Recognition of a Family I36 Peptidase Inhibitor by a Nanobody

A surface that mixes oily, polar and charged groups poses an awkward chemical problem. A partner must cover the nonpolar patches while repaying each polar group for the water it loses, and it must do both from a single orientation. The site studied here, on a family I36 peptidase inhibitor from Nonomuraea, was such a surface. Its strands displayed aromatic rings among acidic and basic side chains, next to a serine-rich stretch and a loop bearing a leucine.

The target sequence, possibly a single domain of the protein, was: MNLSRSTAVALAAIAMTGPLLSTAGPAAARSASAWNCTSLSGSSDSTSDKGGRDVWAECHKGNEWVRAYFRAYKETLELEDHHGSDPNSVVAYLTVAGVGTARFEGAGLRDRSYDEGKAVSVKVCTSDSSTKVCHTQGGGRT

The starting binder, a nanobody, was: QVQLVETGGGLVQPGGSLRLSCTASGFTFDDYFMTWYRQAPGKQRELVAVINPGGDVSNYTDSVRGRFTISRDNTKNMVYLQMNSLKPEDTAVYYCNVRSLDSWGQGTQVTVSS

Predicted structure:
């Protein structure tokens, strides 16, 4: 406890007594080790399912990463958990327009059957804990 | 049983170009994202480029964006890294990698020196 509430005080107050934005500086330095959920996420036309689109959401931090990958061909969702430092399971949500959202916990390959032409988005979360980081990626289509 | 073999490294002057190739076997190549990493002496290994299974979406670390291009040929189980406008700081061992399988080649040395 002690300085847990004064956590930011202990870290930020020292460097920030001169009216600098140095509190943002340390936060920026810590954010360099934060999860990146955008640079490796995306969507693309399916090569095997005409009119379909694949979509994947990925978060990474250093050598750790998680990904939810929807393929329009055979309508599969592959969830990968390379977040070994956190014992909690990766979580993904698959949202299909007109159908709804399904939740998946833990790595694995799943398949579902949907009508063609529905917009798809996937959301990946680094764990099922309260400290999780999540990202939603759109652009998929069944 | 997964094998990844990199070729195409060498010595090149600053501003020069090289094309790295990686031959893959022992897995269903066109189901996986493919990645190039590099490691300079005394440094941690860093991601350079990644390409999706279909080959139409790629991403890069900022220091190489606009100079390097990753591509793949799924009919030959090959992945490539075209490196243009090379700089001394690009000197490293370059590795072909499948992150989902934690599988690595032995690497190919790229040295950029005048």

All structures and outcomes described here were predicted by a model, and none came from experiment. Residues were numbered sequentially along each chain, without an antibody numbering scheme.

In the starting model, the binder's CDR1 loop laid Phe33 against the target's Trp56, Arg67 and Tyr69, while the backbone of Asp31 formed a hydrogen bond with the target's Arg71. CDR2 contributed Val50, Asn52, Pro53, Val57 and Asn59, and CDR3 contributed Arg99 and Ser100. A script chose the swaps. Each mutant was built on and compared with the best design so far, called the reference.

With p.Val57Tyr, in CDR2, predicted engagement with the target faded. Valine had rested against the target's Trp56, and tyrosine did the same, but the binder shifted its pose. The larger ring found no new partner, so it may have disturbed the fit without compensation in this setting. The starting design remained the reference.

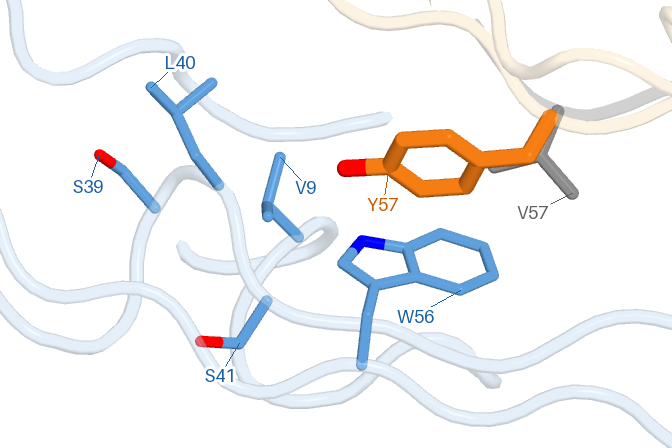
The p.Val57Tyr swap near target Leu40 and Trp56, with the old binder laid onto the new pose; in the close-ups, the old side chain is gray, the new one orange and the target's residues blue. Dashes in these pictures mark polar contacts in a single prediction; the text follows the consensus of the predictions, so the two can differ.

Once p.Phe33Gln was introduced into CDR1, the binder was predicted to hold the target far more loosely. Phenylalanine had touched the target's Trp56, Arg67 and Tyr69, whereas the mutant could not be placed reliably at all. A flat aromatic ring suits neighboring rings and the planar end of an arginine, and a flexible, polar amide was probably a poor substitute. The swap was dropped.

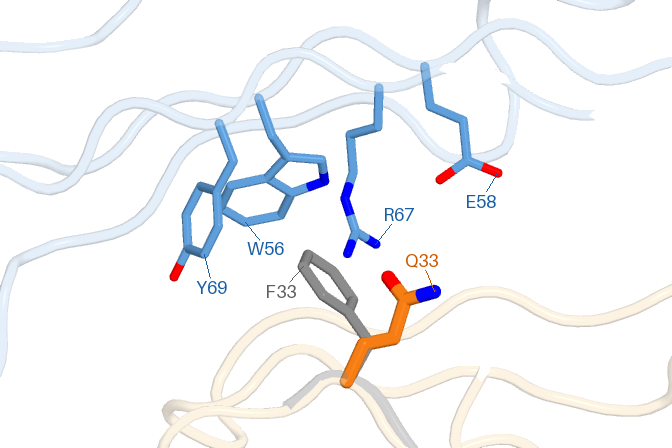
The p.Phe33Gln mutant laid onto the earlier pose, beside target Trp56, Arg67 and Tyr69.

When p.Asn52Tyr, in CDR2, was assessed, its computed binding was much weaker than that of the reference. Asparagine had hydrogen-bonded to the target's Ser44 and leaned on Trp56. Tyrosine touched both, reached Tyr69 and exchanged the Ser44 hydrogen bond for one to the target's Asp54. The pose moved, creating some contacts elsewhere but separating the binder's Pro53 from the target's Tyr69. The broader reach of the ring apparently came at the expense of the overall fit, and it was not kept.

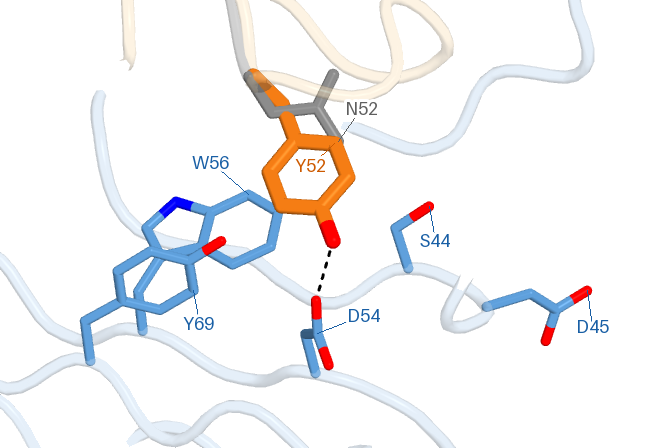
The p.Asn52Tyr swap among target Ser44, Asp54, Trp56 and Tyr69, with the old binder laid onto the new pose.

The p.Arg99His mutant, altered in CDR3, looked in the model like a far worse binder than the reference. Arginine had formed a salt bridge with the target's Glu58 and lain against Trp65, although it also sat near the like charge of the target's Arg67. With histidine, no dependable binding arrangement emerged. Being shorter and mostly uncharged at neutral pH, histidine presumably could not sustain the salt bridge, and any relief from repulsion was insufficient. Arginine stayed.

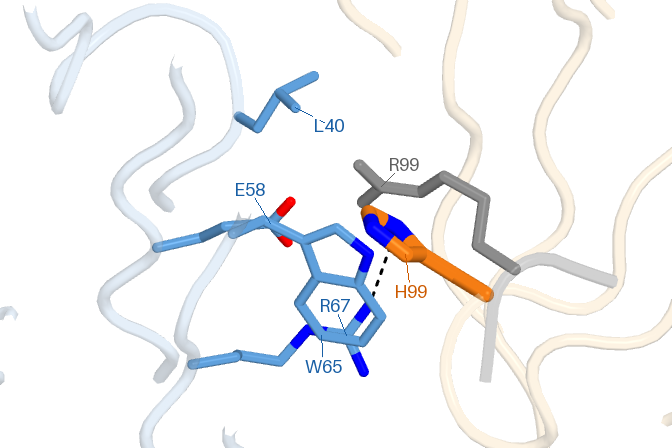
The p.Arg99His swap near target Glu58, Trp65 and Arg67.

The CDR2 swap p.Asn59Met probably left the binder gripping the target more tightly, according to the prediction. Asparagine had made a hydrogen bond to the backbone of the target's Ser39. Methionine gave this up and settled against the target's Leu40 and Trp56. A hydrogen bond that competes with water often yields little net energy, and covering these nonpolar side chains with a pliable thioether chain seemed to be worth more. This mutant became the reference.

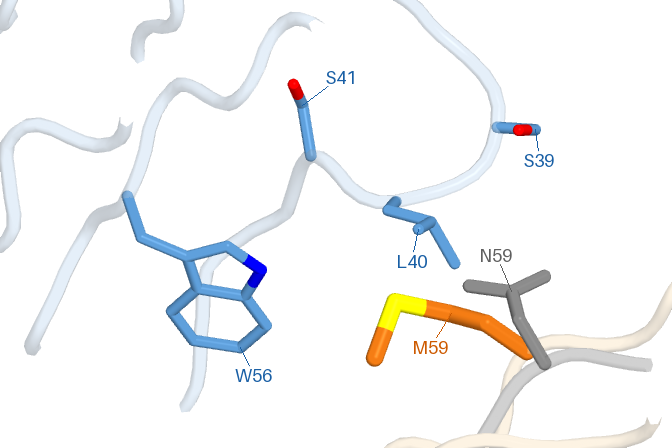
The p.Asn59Met swap beside target Ser39, Leu40 and Trp56.

When p.Val50Asn was applied in CDR2, predicted binding stayed about flat. Valine had nestled against the target's Leu40, which asparagine only grazed. That contact evidently mattered little, perhaps because the binder's Met59 also covered the leucine. With nothing gained, the reference kept Val50.

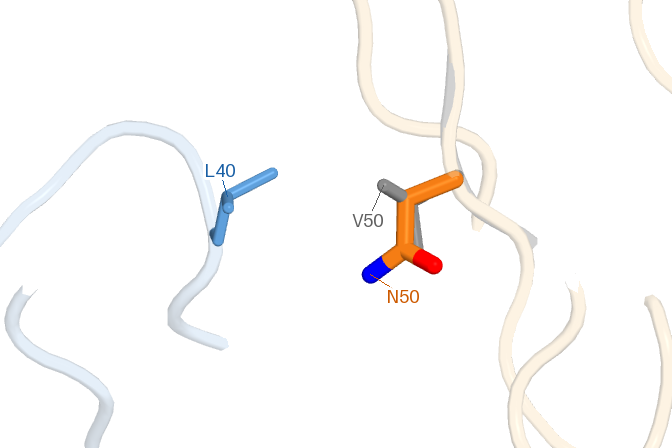
The p.Val50Asn swap next to target Leu40.

With p.Met59Asp, modelled engagement with the target fell steeply. Methionine's contacts with the target's Leu40 and Trp56 disappeared, and aspartate merely touched Ser39. A short, strongly hydrated carboxylate is ill suited to covering a leucine and an indole ring. Together with the earlier asparagine, this result suggested that the position rewarded length and nonpolar character. Met59 was retained.

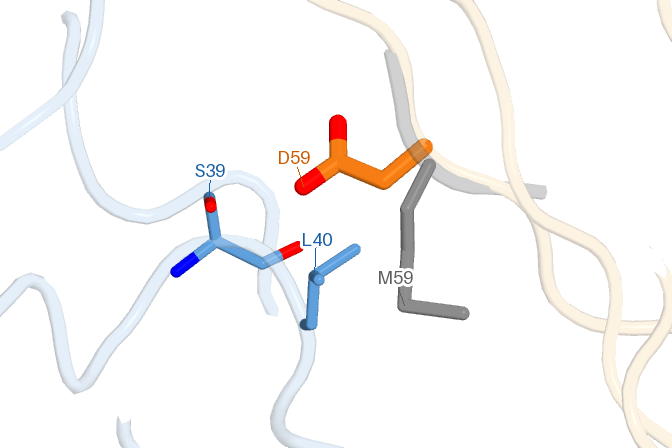
The p.Met59Asp swap near target Ser39 and Leu40, with the old binder laid onto the new pose.

Once p.Arg99Phe was in place, the binder was expected to bind far more loosely. The salt bridge to the target's Glu58 became impossible, and the model no longer settled on a trustworthy complex. Phenylalanine might in principle have preserved arginine's contact with the target's Trp65, but an aromatic ring alone appeared to be inadequate. The reference was unchanged.

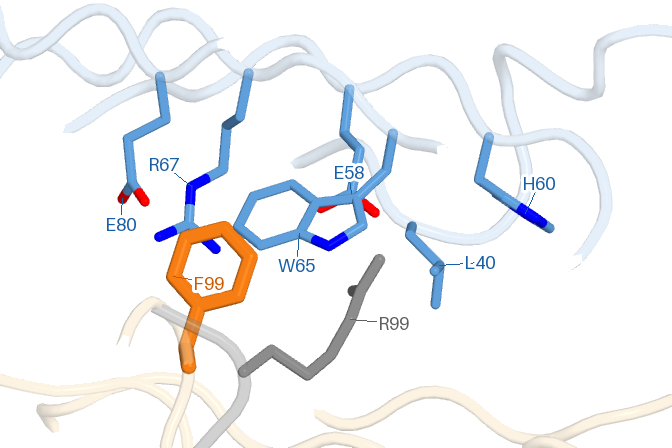
The p.Arg99Phe mutant laid onto the earlier pose, near target Glu58, His60, Trp65 and Arg67.

On assessment, the CDR2 mutant p.Asp56Asn was predicted to bind more strongly than the reference. The binder's aspartate had only brushed the target's Ser44 and Asp45, whereas asparagine formed a hydrogen bond with the backbone of Asp45. The swap kept nearly the same shape while removing a negative charge beside an acidic residue and supplying a hydrogen-bond donor. Either change could have helped. The mutant, which also carried Met59, became the reference.

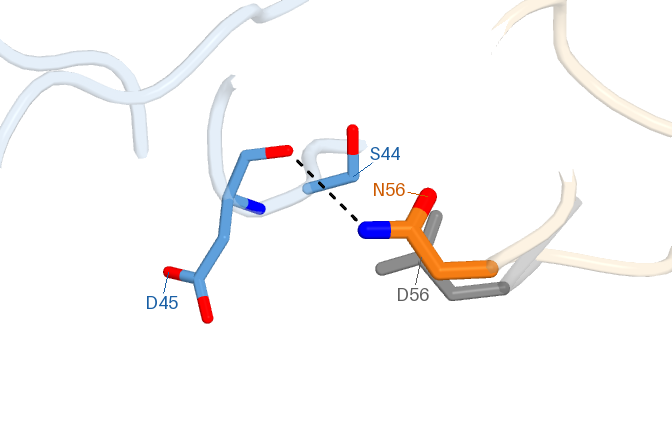
The p.Asp56Asn swap beside target Ser44 and Asp45.

The CDR1 mutant p.Asp30Ser looked like neither a better nor a worse binder in the prediction. Neither aspartate nor serine made lasting contact with the target, so removing this charge would be expected to matter little. Elsewhere, the binder's framework residue Leu47 came against the target's Leu40, without an evident benefit. The swap was not carried forward.

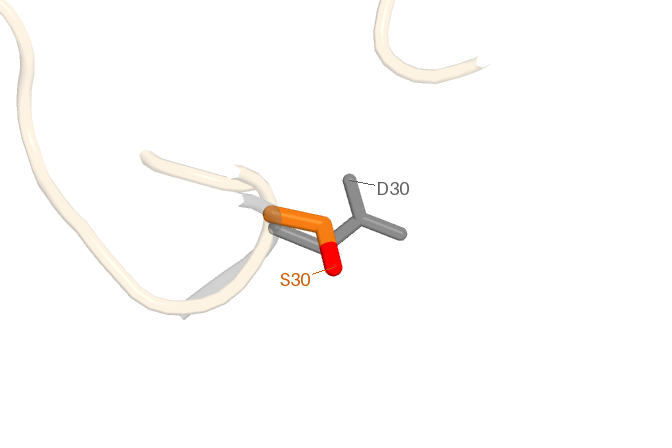
The p.Asp30Ser swap, with no target residue close enough to be drawn.

In the calculation, p.Phe33Asp probably left the binder attached far less tightly. In place of the ring's contacts with the target's Trp56, Arg67 and Tyr69, there was no credible docked arrangement. One might have expected aspartate to pair with Arg67, but it fared poorly, as glutamine had. Both results pointed to a need for a broad nonpolar face at this position, and Phe33 stayed.

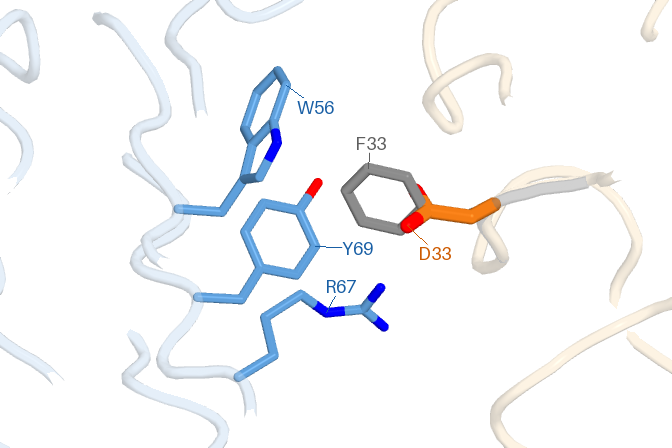
The p.Phe33Asp mutant laid onto the earlier pose, beside target Trp56, Arg67 and Tyr69.

When p.Ser100Arg was applied in CDR3, computed binding dropped sharply. Serine had hydrogen-bonded to the target's Arg67 and Glu80. Arginine formed salt bridges with the target's Glu78 and Glu80, but the bond to Arg67 was lost and the pose changed. A small hydroxyl can both donate and accept hydrogen bonds, which suits a place between opposite charges. The long cation probably could not be accommodated without displacing the binder, and serine was kept.

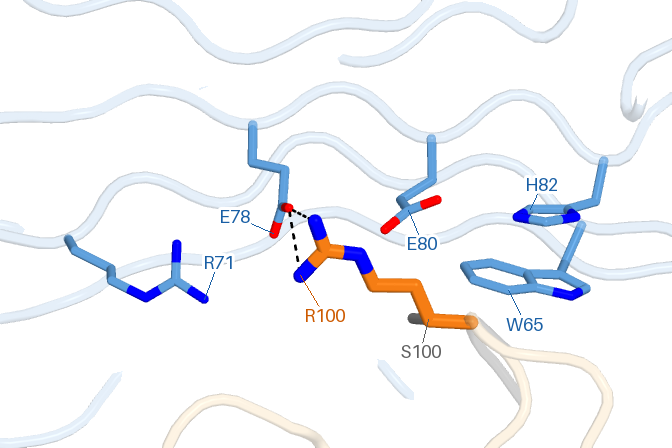
The p.Ser100Arg swap near target Glu78, Glu80 and His82, with the old binder laid onto the new pose.

With p.Pro53Phe, in CDR2, predicted engagement weakened greatly. Proline had sat against the target's Tyr69, and phenylalanine touched both Tyr69 and Arg71. However, the binder moved, so that its Phe33 lost the target's Arg67 and its Asn52 lost the target's Trp56. The larger ring may have levered these neighbors away, and the loop may also have missed proline's rigidity. Pro53 remained.

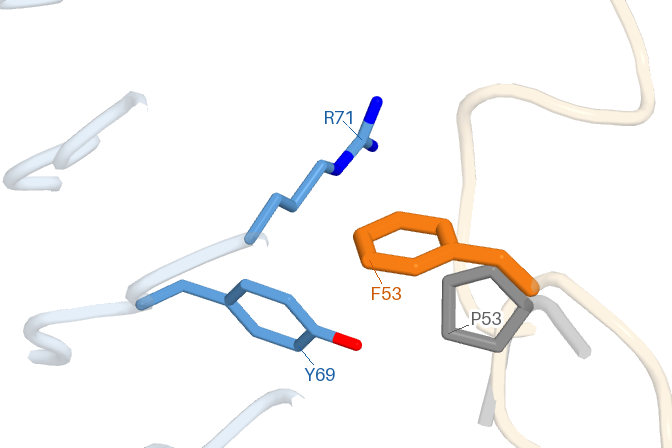
The p.Pro53Phe swap beside target Tyr69 and Arg71.

Once p.Asn52Gln was introduced, the modelled binder held the target much more loosely. Like asparagine, glutamine hydrogen-bonded to the target's Ser44 and touched Trp56, so the contacts alone did not explain the loss. The pose did shift, as it had with tyrosine, suggesting that even one extra methylene group was too much here. The reference kept Asn52.

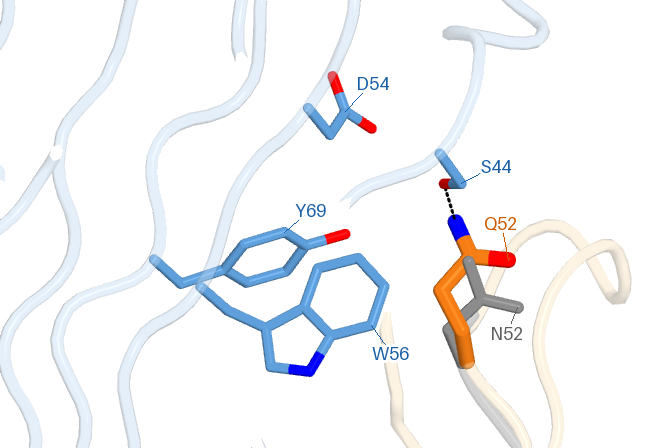
The p.Asn52Gln swap near target Ser44 and Trp56, with the old binder laid onto the new pose.

When p.Val57Tyr was assessed on the reference carrying Asn56 and Met59, the mutant was predicted to bind more strongly. Valine in this design touched the target's Ser44 and Trp56. Tyrosine kept both contacts and extended over Gly42 and Ser43, where small side chains could let a ring lie close to the backbone. The binder's Leu47 also met the target's Leu40. The same swap had been unfavorable in the starting design, so the neighboring changes had probably positioned the loop to receive the ring, although their separate roles were not tested. This mutant became the reference.

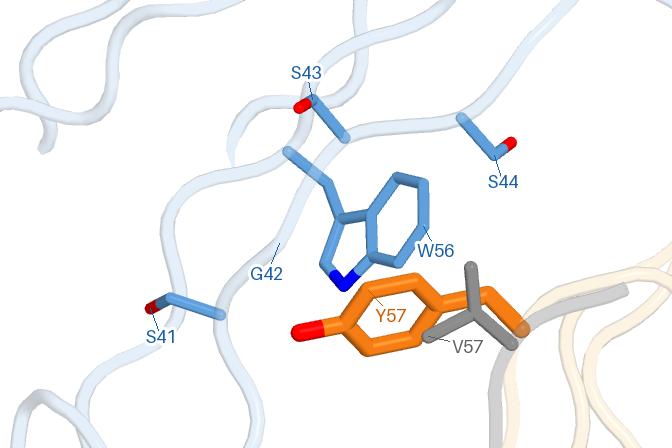
The p.Val57Tyr swap beside target Gly42, Ser43, Ser44 and Trp56.

The p.Arg99Leu mutant looked, by prediction, like a far worse binder than the reference. Arginine had still paired with the target's Glu58 and rested on Trp65, while leucine left the binder's placement uncertain. It offered nonpolar surface but no charge. Like histidine and phenylalanine, it most plausibly fell short because it could not reproduce arginine's reach and salt bridge. The swap was discarded.

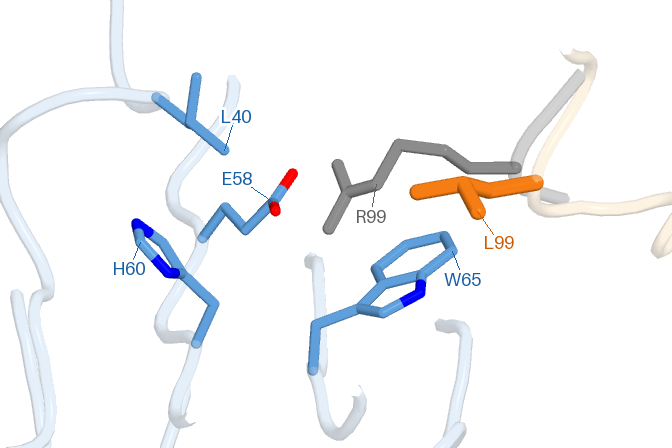
The p.Arg99Leu mutant laid onto the earlier pose, near target Glu58, His60 and Trp65.

The best design overall was p.Asp56Asn/p.Val57Tyr/p.Asn59Met, with all its changes in CDR2. It was predicted to bind far better than the starting nanobody, and its interface was modelled with confidence. In that model, the binder's Asn56 hydrogen-bonded to the target's Ser44 as well as to the backbone of Asp45.

Its sequence was: QVQLVETGGGLVQPGGSLRLSCTASGFTFDDYFMTWYRQAPGKQRELVAVINPGGNYSMYTDSVRGRFTISRDNTKNMVYLQMNSLKPEDTAVYYCNVRSLDSWGQGTQVTVSS

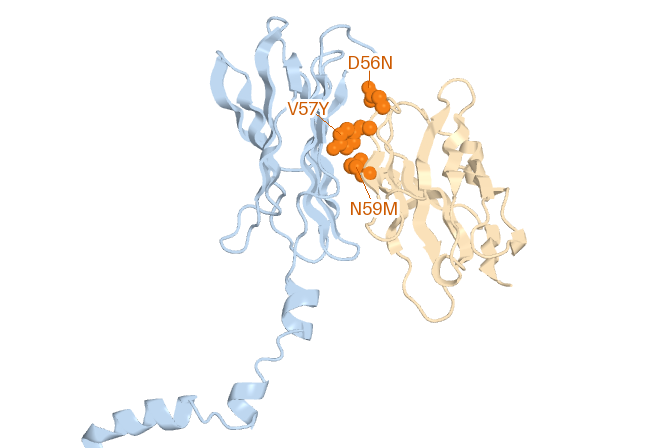
The whole final complex, with the target pale blue, the binder pale orange and the side chains that differ from the start shown as orange spheres.

The predictions favored a binder anchored by an aromatic ring at position 33, against the target's Trp56, Arg67 and Tyr69, and by arginine at position 99, paired with the target's Glu58 beside Trp65. They favored compact residues at the binder's Asn52, Pro53 and Ser100, where larger side chains moved the pose even when they found new partners. Predicted gains came from a flexible nonpolar chain at 59, covering the target's Leu40 and Trp56, from a neutral amide at 56, near the target's Asp45, and, with those in place, from tyrosine at 57, lying along the target's Gly42 to Ser44. Binder positions 30 and 50 tolerated the swaps tried. The changes to avoid were a polar side chain at 33, an acid at 56 or 59, loss of the arginine at 99, and added bulk at 52, 53 or 100.